# Fitting a minibinder to a Crinkler effector domain

A proline stands out at this binding site, set in a strand although its ring leaves no backbone NH for hydrogen bonding. Around it lie hydrophobic side chains, two neighboring acidic residues and a largely nonpolar loop. The target is a Crinkler effector protein N-terminal domain-containing protein from Rhizophagus irregularis.

Target sequence: MSSTTQKTSNICLNCFVRDETVEDIFPIVIDRKLTANNLEATIKSARQDLQEIKIDLYRKDFAQDNPALVSTVNSSKERQGVLIDPQKKISQYFSEADALPVYLPVDGKKGPVNIIIYPEVVLKKEPDDIGL

Starting minibinder, 75 residues: MTKYEKMHKELFEELKKNWKNYSKLEFLNLFAYGSYLIFKEARKAYKKGEITKEELKELKKLFEEYMKEIDKLYQ

The predicted pose of the binder on its target:
Amino acid sequence: MSSTTQKTSNICLNCFVRDETVEDIFPIVIDRKLTANNLEATIKSARQDLQEIKIDLYRKDFAQDNPALVSTVNSSKERQGVLIDPQKKISQYFSEADALPVYLPVDGKKGPVNIIIYPEVVLKKEPDDIGL
Amino acid sequence: MTKYEKMHKELFEELKKNWKNYSKLEFLNLFAYGSYLIFKEARKAYKKGEITKEELKELKKLFEEYMKEIDKLYQ
Repeated sequence: MSSTTQKTSNICLNCFVRDETVEDIFPIVIDRKLTANNLEATIKSARQDLQEIKIDLYRKDFAQDNPALVSTVNSSKERQGVLIDPQKKISQYFSEADALPVYLPVDGKKGPVNIIIYPEVVLKKEPDDIGL
Repeated sequence: MTKYEKMHKELFEELKKNWKNYSKLEFLNLFAYGSYLIFKEARKAYKKGEITKEELKELKKLFEEYMKEIDKLYQ
């Protein structure tokens, strides 16, 4: 008997926290069928320094290499990308075509960033909150 | 074998020892994030000249091999 599940719905999302560096981009594996609340919980499980901090997640909406993206995100007053609604499914932001094998960003200069994380606290000196 | 390759192997083997207690997603996440931390330290060591670029490339190759082993465990 074969179960007719879709091919794997797990995806690897490379995450960047504003004011960090290219070398701090980290991977999160998540099931696309879950909500963005589950994604946030998974991020906080990996990044325990964010546990008690309100964070907003943005889907990256443009093609840039990682140094250019980091520079733009860290220097811009405007938040980059598309705000991810915590109650919506991850599949609303990432298609089945984005279901790639887990990829470790070994070279922090290259490899995709999929998620930009904006913490709402003074962990590091940040630019002014850009508003949405 | 560099200390980073040893750390990487120890991470994988510890997770594998308990693999039935993890879903595939949980295993992948723990391994990927732990590997990221090891690579971050290995890149620092490379920049200091403590390991070679070839040793860093070998670490990436091992990551890919471990990822295949995870797929086999859960097939």

All structures and outcomes here are computed predictions, and none has been measured in an experiment.

The binder's second helix runs from target Val29 and Ile30, past the proline, Pro27, to Glu23 and Asp24. Its third helix meets the target loop at Val102, Leu104 and Val106. Each variant makes two substitutions in the working design, the best binder so far, and replaces it only by ranking better.

## 1. L25R + R43Q

Binder Leu25 rests against target Val29 and Ile30, while Arg43 forms a salt bridge with target Glu23. What happens when the first position gains a charge and the second loses one?

Prediction: The variant ranks far worse, with no reliable placement on the target. A charge against hydrophobic residues, the loss of the salt bridge, or both could be responsible.

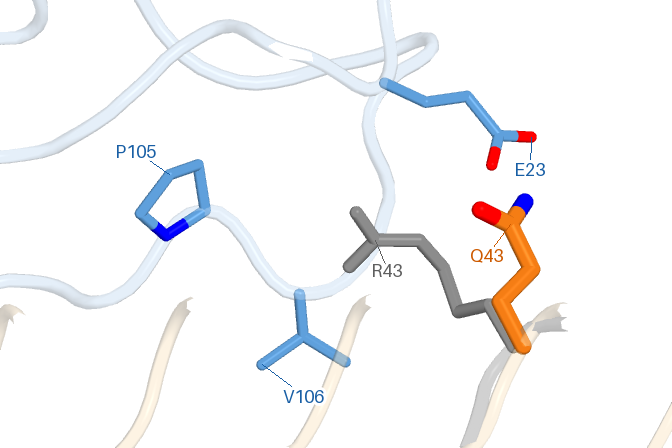
R43Q, overlaid on the earlier pose, with the old side chain gray, the new one orange and target Glu23, Pro105 and Val106 blue. Dashes in these pictures mark polar contacts in a single prediction; the description keeps to bonds found in a majority of the models.

## 2. N29M + Y33K

Binder Asn29 touches target Val29 and hydrogen-bonds to its backbone, and Tyr33 lies against target Phe26, Ala46 and Arg47. Can methionine and lysine take over?

Prediction: This pair ranks far worse, and its binding geometry is uncertain. Methionine cannot supply the amide's hydrogen bond and lysine lacks a broad aromatic face, so either may contribute.

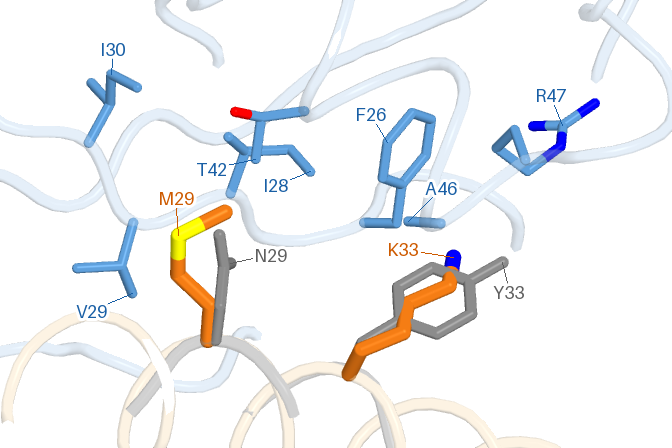
N29M + Y33K, overlaid on the earlier pose, near target Phe26, Val29, Ala46 and Arg47.

## 3. L28F + F39M

Binder Leu28 contacts target Val29, and Phe39 contacts target Leu104. What if both stay hydrophobic but change shape?

Prediction: The result ranks far worse. Phe28 still meets target Val29, and Met39 reaches target Leu104 and Val106, while binder Met67 loses target Val102. These modest shifts do not explain so large a drop.

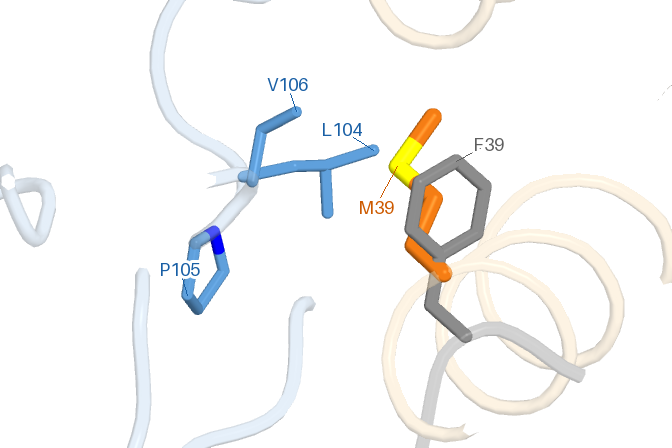
F39M beside target Leu104, Pro105 and Val106.

## 4. K40R + M67R

Binder Lys40 pairs with target Asp24, and Met67 leans on target Val102. How does arginine fare at both positions?

Prediction: It ranks far worse, and no dependable pose emerges. Because K40R preserves the charge, a new charge beside target Val102 seems the likelier problem, though the two effects are not separated.

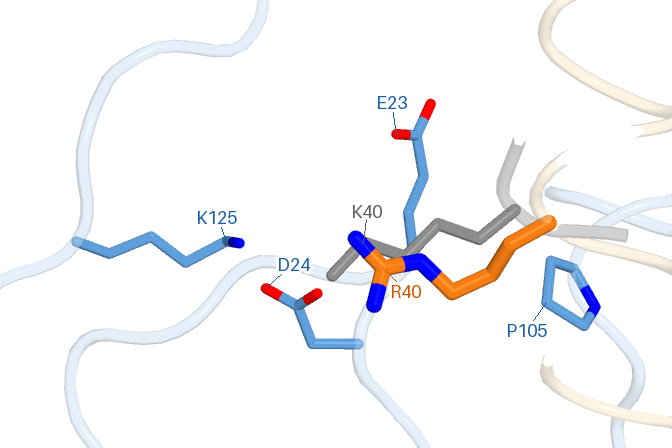
K40R with target Glu23, Asp24, Pro105 and Lys125.

## 5. H8N + A32V

Binder His8, in the first helix, has no consistent target contact, and Ala32 only grazes target Pro27, Val29, Val102 and Leu104. What do asparagine and valine change?

Prediction: The variant ranks better and becomes the working design, carrying both substitutions forward. Asn8 has no consistent contact either, but Val32 settles against target Pro27, Val29 and Val102. Binder Tyr36 gives up its packing against target Asp24, and Met67 against target Val102. Filling a hydrophobic gap between strand and loop plausibly explains the gain, although H8N may contribute.

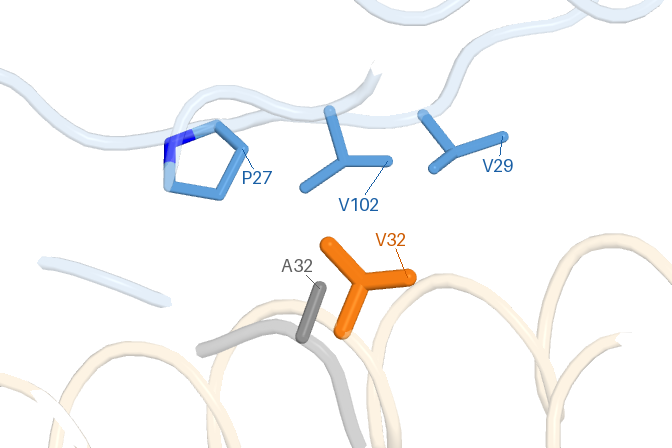
A32V among target Pro27, Val29 and Val102.

## 6. Y36V + D71N

Binder Tyr36 now lies across target Ile25, Phe26, Pro27 and Pro105 and hydrogen-bonds to the backbone of Asp24. Binder Asp71 has no regular partner on the target. Will valine and asparagine suit these positions?

Prediction: They rank worse. Val36 reaches only target Pro27, and Asn71 remains unengaged. Binder Tyr33 gains target Pro27 and Lys40 bonds to the backbones of target Glu23 and Ile25, but the salt bridges of binder Lys40 and Lys47 disappear. Valine probably covers too little of this surface.

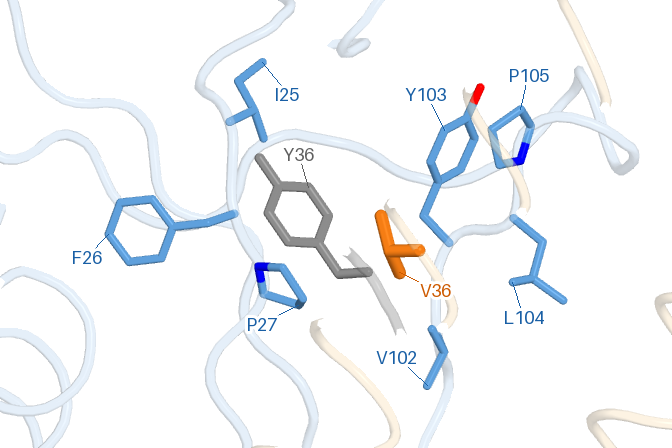
Y36V facing target Ile25, Phe26, Pro27 and Pro105.

## 7. N29M + Y33K

In the working design, Asn29 still touches target Val29 and bonds to its backbone, while Tyr33 contacts target Phe26 and Ala46. How does this pair of substitutions behave with Asn8 and Val32 present?

Prediction: The pair ranks worse. Met29 touches target Val29 without the hydrogen bond, and Lys33 merely brushes target Ser45. Binder Leu25 gains target Asn10, but Tyr36 and Lys40 lose their bonds to target Asp24, suggesting a disturbance that spreads along the helix.

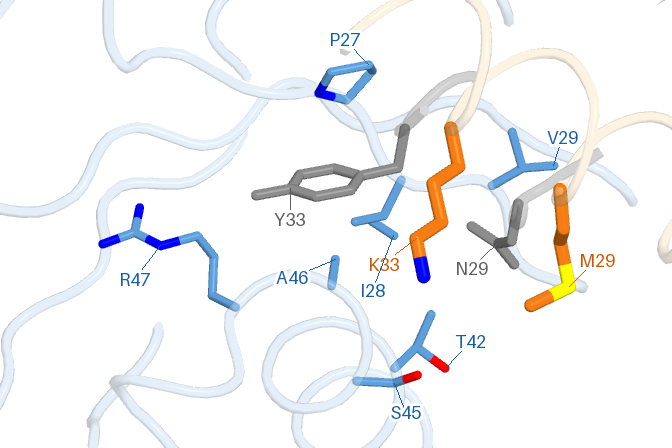
N29M + Y33K near target Val29, Ser45 and Ala46.

## 8. K24R + L25K

Binder Lys24 makes no lasting target contact, while Leu25 covers target Val29 and Ile30. What follows from placing arginine and lysine here?

Prediction: The design ranks far worse and cannot be placed with confidence. As in variant 1, position 25 receives a positive charge, which this hydrophobic patch probably accommodates poorly.

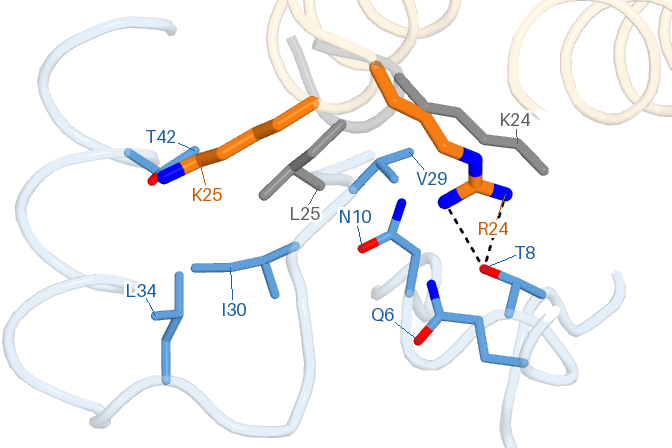
K24R + L25K with target Asn10, Val29, Ile30 and Leu34.

## 9. Y33M + L56N

Binder Tyr33 sits on target Phe26 and Ala46, and Leu56 on target Val106. Can a flexible methionine and a polar asparagine fill these roles?

Prediction: Together they rank far worse. Met33 shifts to target Pro27, and Asn56 keeps no stable contact. Giving up packing on both helices at once is the likely cost.

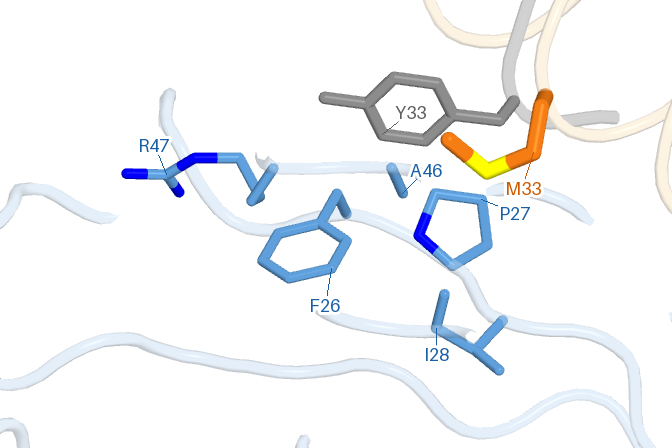
Y33M beside target Phe26, Pro27 and Ala46.

## 10. Y33L + Y36F

Binder Tyr33 meets target Phe26 and Ala46, while Tyr36 spans the surface around target Pro27 and bonds to the Asp24 backbone. What if both become purely nonpolar?

Prediction: This variant ranks far worse. Leu33 retains only target Ala46. Phe36 keeps target Phe26, Pro27 and Pro105 but loses Ile25 and the hydrogen bond, and binder Lys47 parts from target Glu23. Both the ring at 33 and the hydroxyl at 36 may matter.

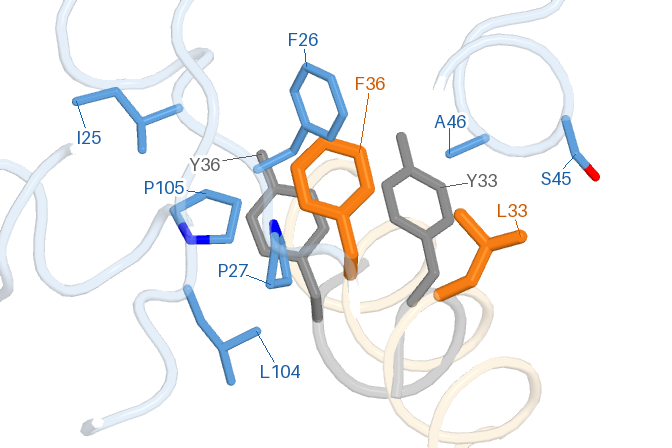
Y33L + Y36F with target Phe26, Pro27, Ala46 and Pro105.

## 11. Y36N + F39W

Binder Tyr36 engages the target from Asp24 to Pro27, plus Pro105, and Phe39 contacts target Leu104, Pro105 and Val106. What comes of shrinking one and enlarging the other?

Prediction: The combination ranks worse. Asn36 touches only target Pro27, while Trp39 lies against target Tyr103 and Leu104. Asparagine can donate a hydrogen bond but is probably too short to reach tyrosine's partner.

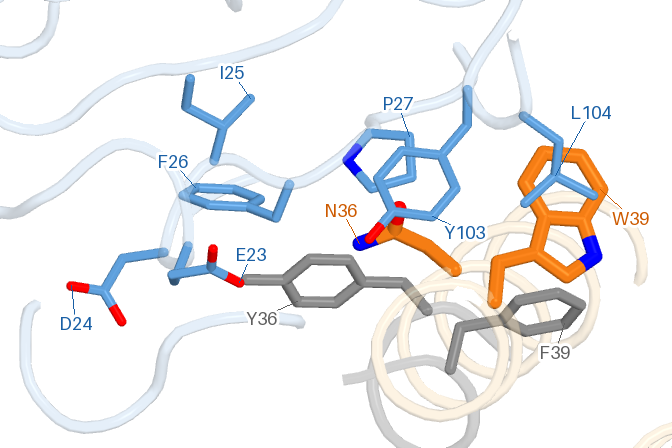
Y36N + F39W near target Asp24, Pro27, Tyr103 and Leu104.

## 12. Y36W + D71E

Binder Tyr36 combines broad packing with a bond to the backbone of target Asp24, whereas Asp71 has no persistent contact. How do tryptophan and glutamate compare?

Prediction: They rank about the same, so the working design stays. Trp36 covers target Asp24 through Pro27, plus Pro105, and hydrogen-bonds to the Ile25 backbone. Binder Glu71 remains unengaged. Position 36 appears to accept either large ring that carries a hydrogen-bond donor.

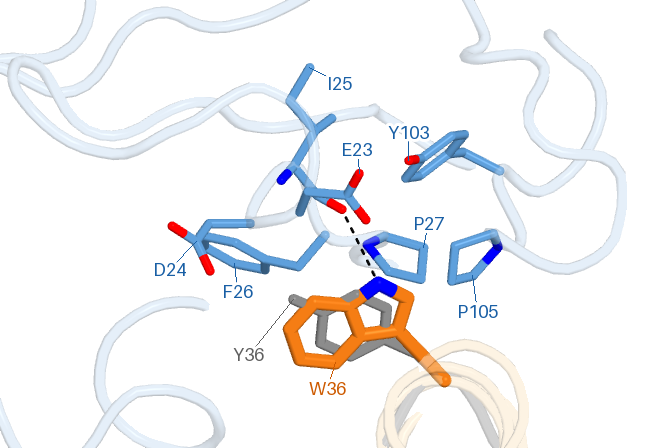
Y36W against target Asp24, Ile25, Phe26, Pro27 and Pro105.

## 13. L25Y + F63H

Binder Leu25 touches target Val29 and Ile30, and Phe63 touches target Val102 and Leu104. What do more polar rings do in these places?

Prediction: The variant ranks worse. Tyr25 keeps both partners and adds target Leu34 and a hydrogen bond to Thr42, while binder Leu28 gains target Asn10. His63 retains only target Leu104. Poorer coverage of the loop may outweigh the added contacts.

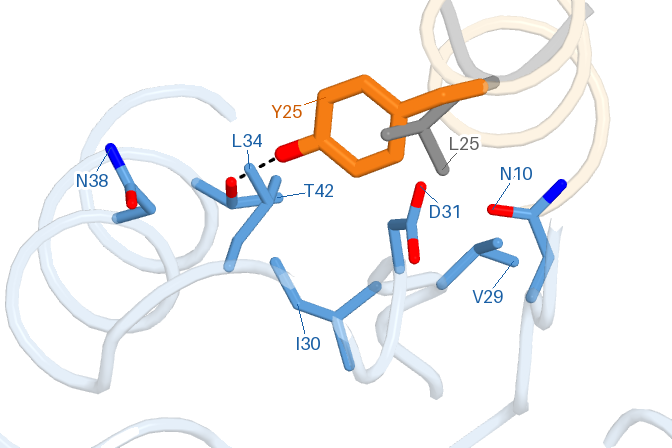
L25Y among target Val29, Ile30, Leu34 and Thr42.

## 14. K24Y + L28D

Binder Lys24 has no settled target partner, and Leu28 rests on target Val29. How does the interface respond to tyrosine and aspartate?

Prediction: This design ranks far worse. Tyr24 reaches target Lys7, and Asp28 hydrogen-bonds to target Asn10 while still touching Val29. Stripping water from a carboxylate beside valine plausibly costs more than the new contacts return.

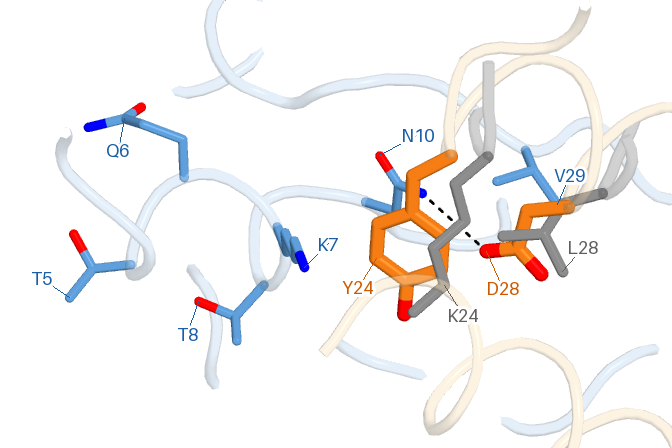
K24Y + L28D beside target Lys7, Asn10 and Val29.

## 15. F39Y + F63Y

Binder Phe39 lies along target Leu104, Pro105 and Val106, and Phe63 against target Val102 and Leu104. Does adding a hydroxyl to each ring matter?

Prediction: The two tyrosines rank worse. Tyr39 loses target Val106 and Tyr63 loses target Val102, with their other contacts retained. Neither hydrogen-bonds to the target, suggesting that this nonpolar stretch offers hydroxyls little.

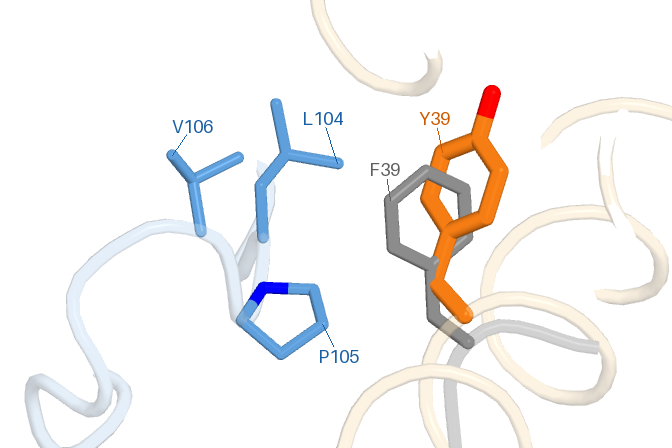
F39Y alongside target Leu104, Pro105 and Val106.

## 16. N29F + Y36F

Binder Asn29 and Tyr36 hydrogen-bond to the target backbone at Val29 and Asp24, respectively. What happens with phenylalanine at both positions?

Prediction: It ranks far worse, leaving the arrangement of the complex in doubt. Neither new side chain can make those bonds, a likely cause, although bulk at position 29 could also interfere.

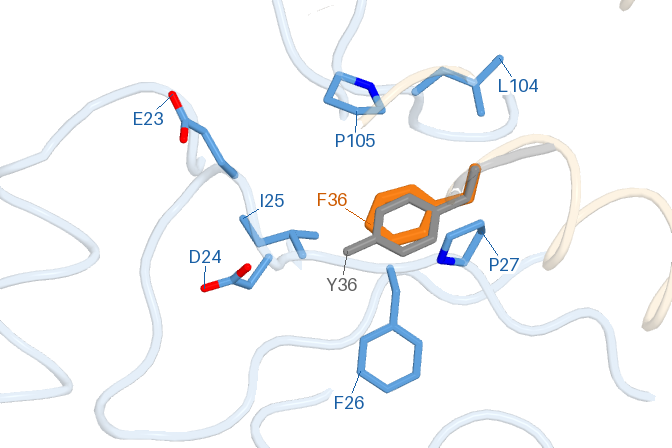
Y36F, overlaid on the earlier pose, near target Asp24, Ile25, Phe26 and Pro27.

## 17. Y36Q + F63A

Binder Tyr36 covers the region around target Pro27, and Phe63 covers target Val102 and Leu104. Can glutamine and alanine stand in for these rings?

Prediction: The pair ranks far worse and yields no trustworthy pose. Removing both aromatics probably takes away too much packing surface.

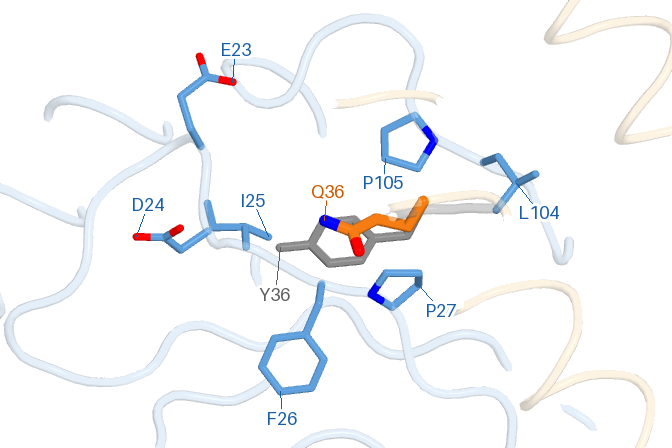
Y36Q with target Asp24, Phe26, Pro27 and Pro105.

## 18. N29Q + K60Q

Binder Asn29 touches target Val29 and bonds to its backbone, while Lys60 forms a salt bridge with target Asp107 in the working design. What does glutamine do at each position?

Prediction: The variant ranks better, and both substitutions enter the working design. Gln29 preserves the packing and the hydrogen bond. Gln60 trades the salt bridge for a bond to the backbone of target Leu104 and contact with Val106, which binder Arg43 now touches too. A closer fit to the loop may explain the gain, but neither substitution is tested alone.

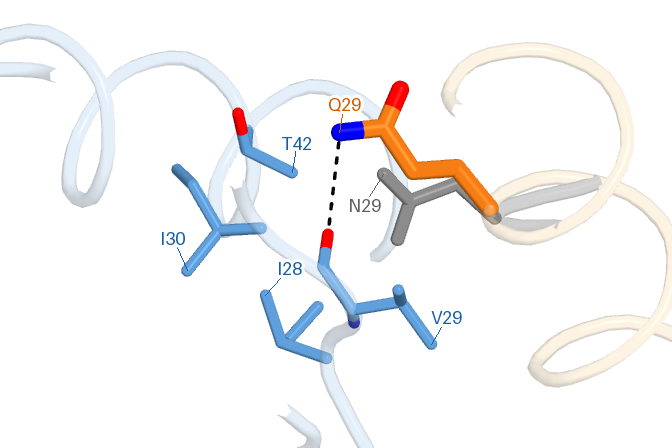
N29Q beside target Ile28, Val29, Ile30 and Thr42.

## What this target wants from a binder

The best design overall carries H8N + N29Q + A32V + K60Q. It ranks far better than the start, and its interface is predicted with confidence.

Final sequence: MTKYEKMNKELFEELKKNWKNYSKLEFLQLFVYGSYLIFKEARKAYKKGEITKEELKELQKLFEEYMKEIDKLYQ

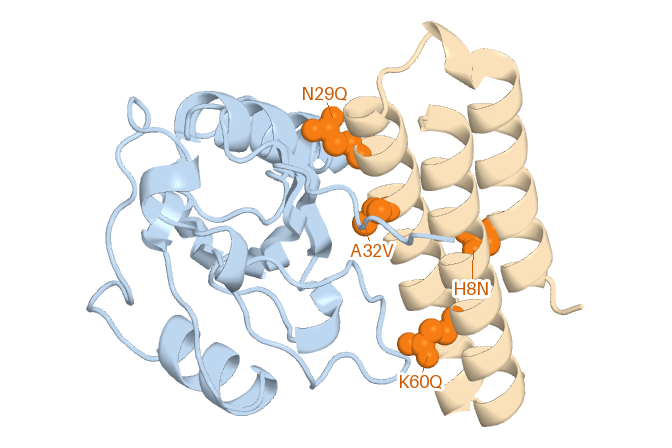
The final complex, with the target pale blue, the binder pale orange and the side chains changed by H8N + N29Q + A32V + K60Q as orange spheres.

Because substitutions come in pairs, preferences at single positions are inferences. Along the binder's second helix, the predictions favor leucines at 25 and 28 against target Val29, valine at 32 between strand and loop, and tyrosine at 33 over target Phe26 and Ala46. Against the target loop from Val102 to Val106, they favor nonpolar side chains: binder Phe39, Leu56, Phe63 and Met67.

The favored designs also hydrogen-bond to the target's backbone, through an amide at binder position 29, tyrosine or tryptophan at 36 and, in the best design, glutamine at 60. That design keeps Lys40, Arg43 and Lys47 opposite target Glu23 and Asp24.

The predictions argue against charges at binder positions 25, 28 and 67, replacing the rings at 33 and 36 with nonaromatic side chains, removing the donors at 29 and 36, and adding polarity at 39, 56 and 63. They favor close hydrophobic packing, with polar groups placed where the target offers a partner.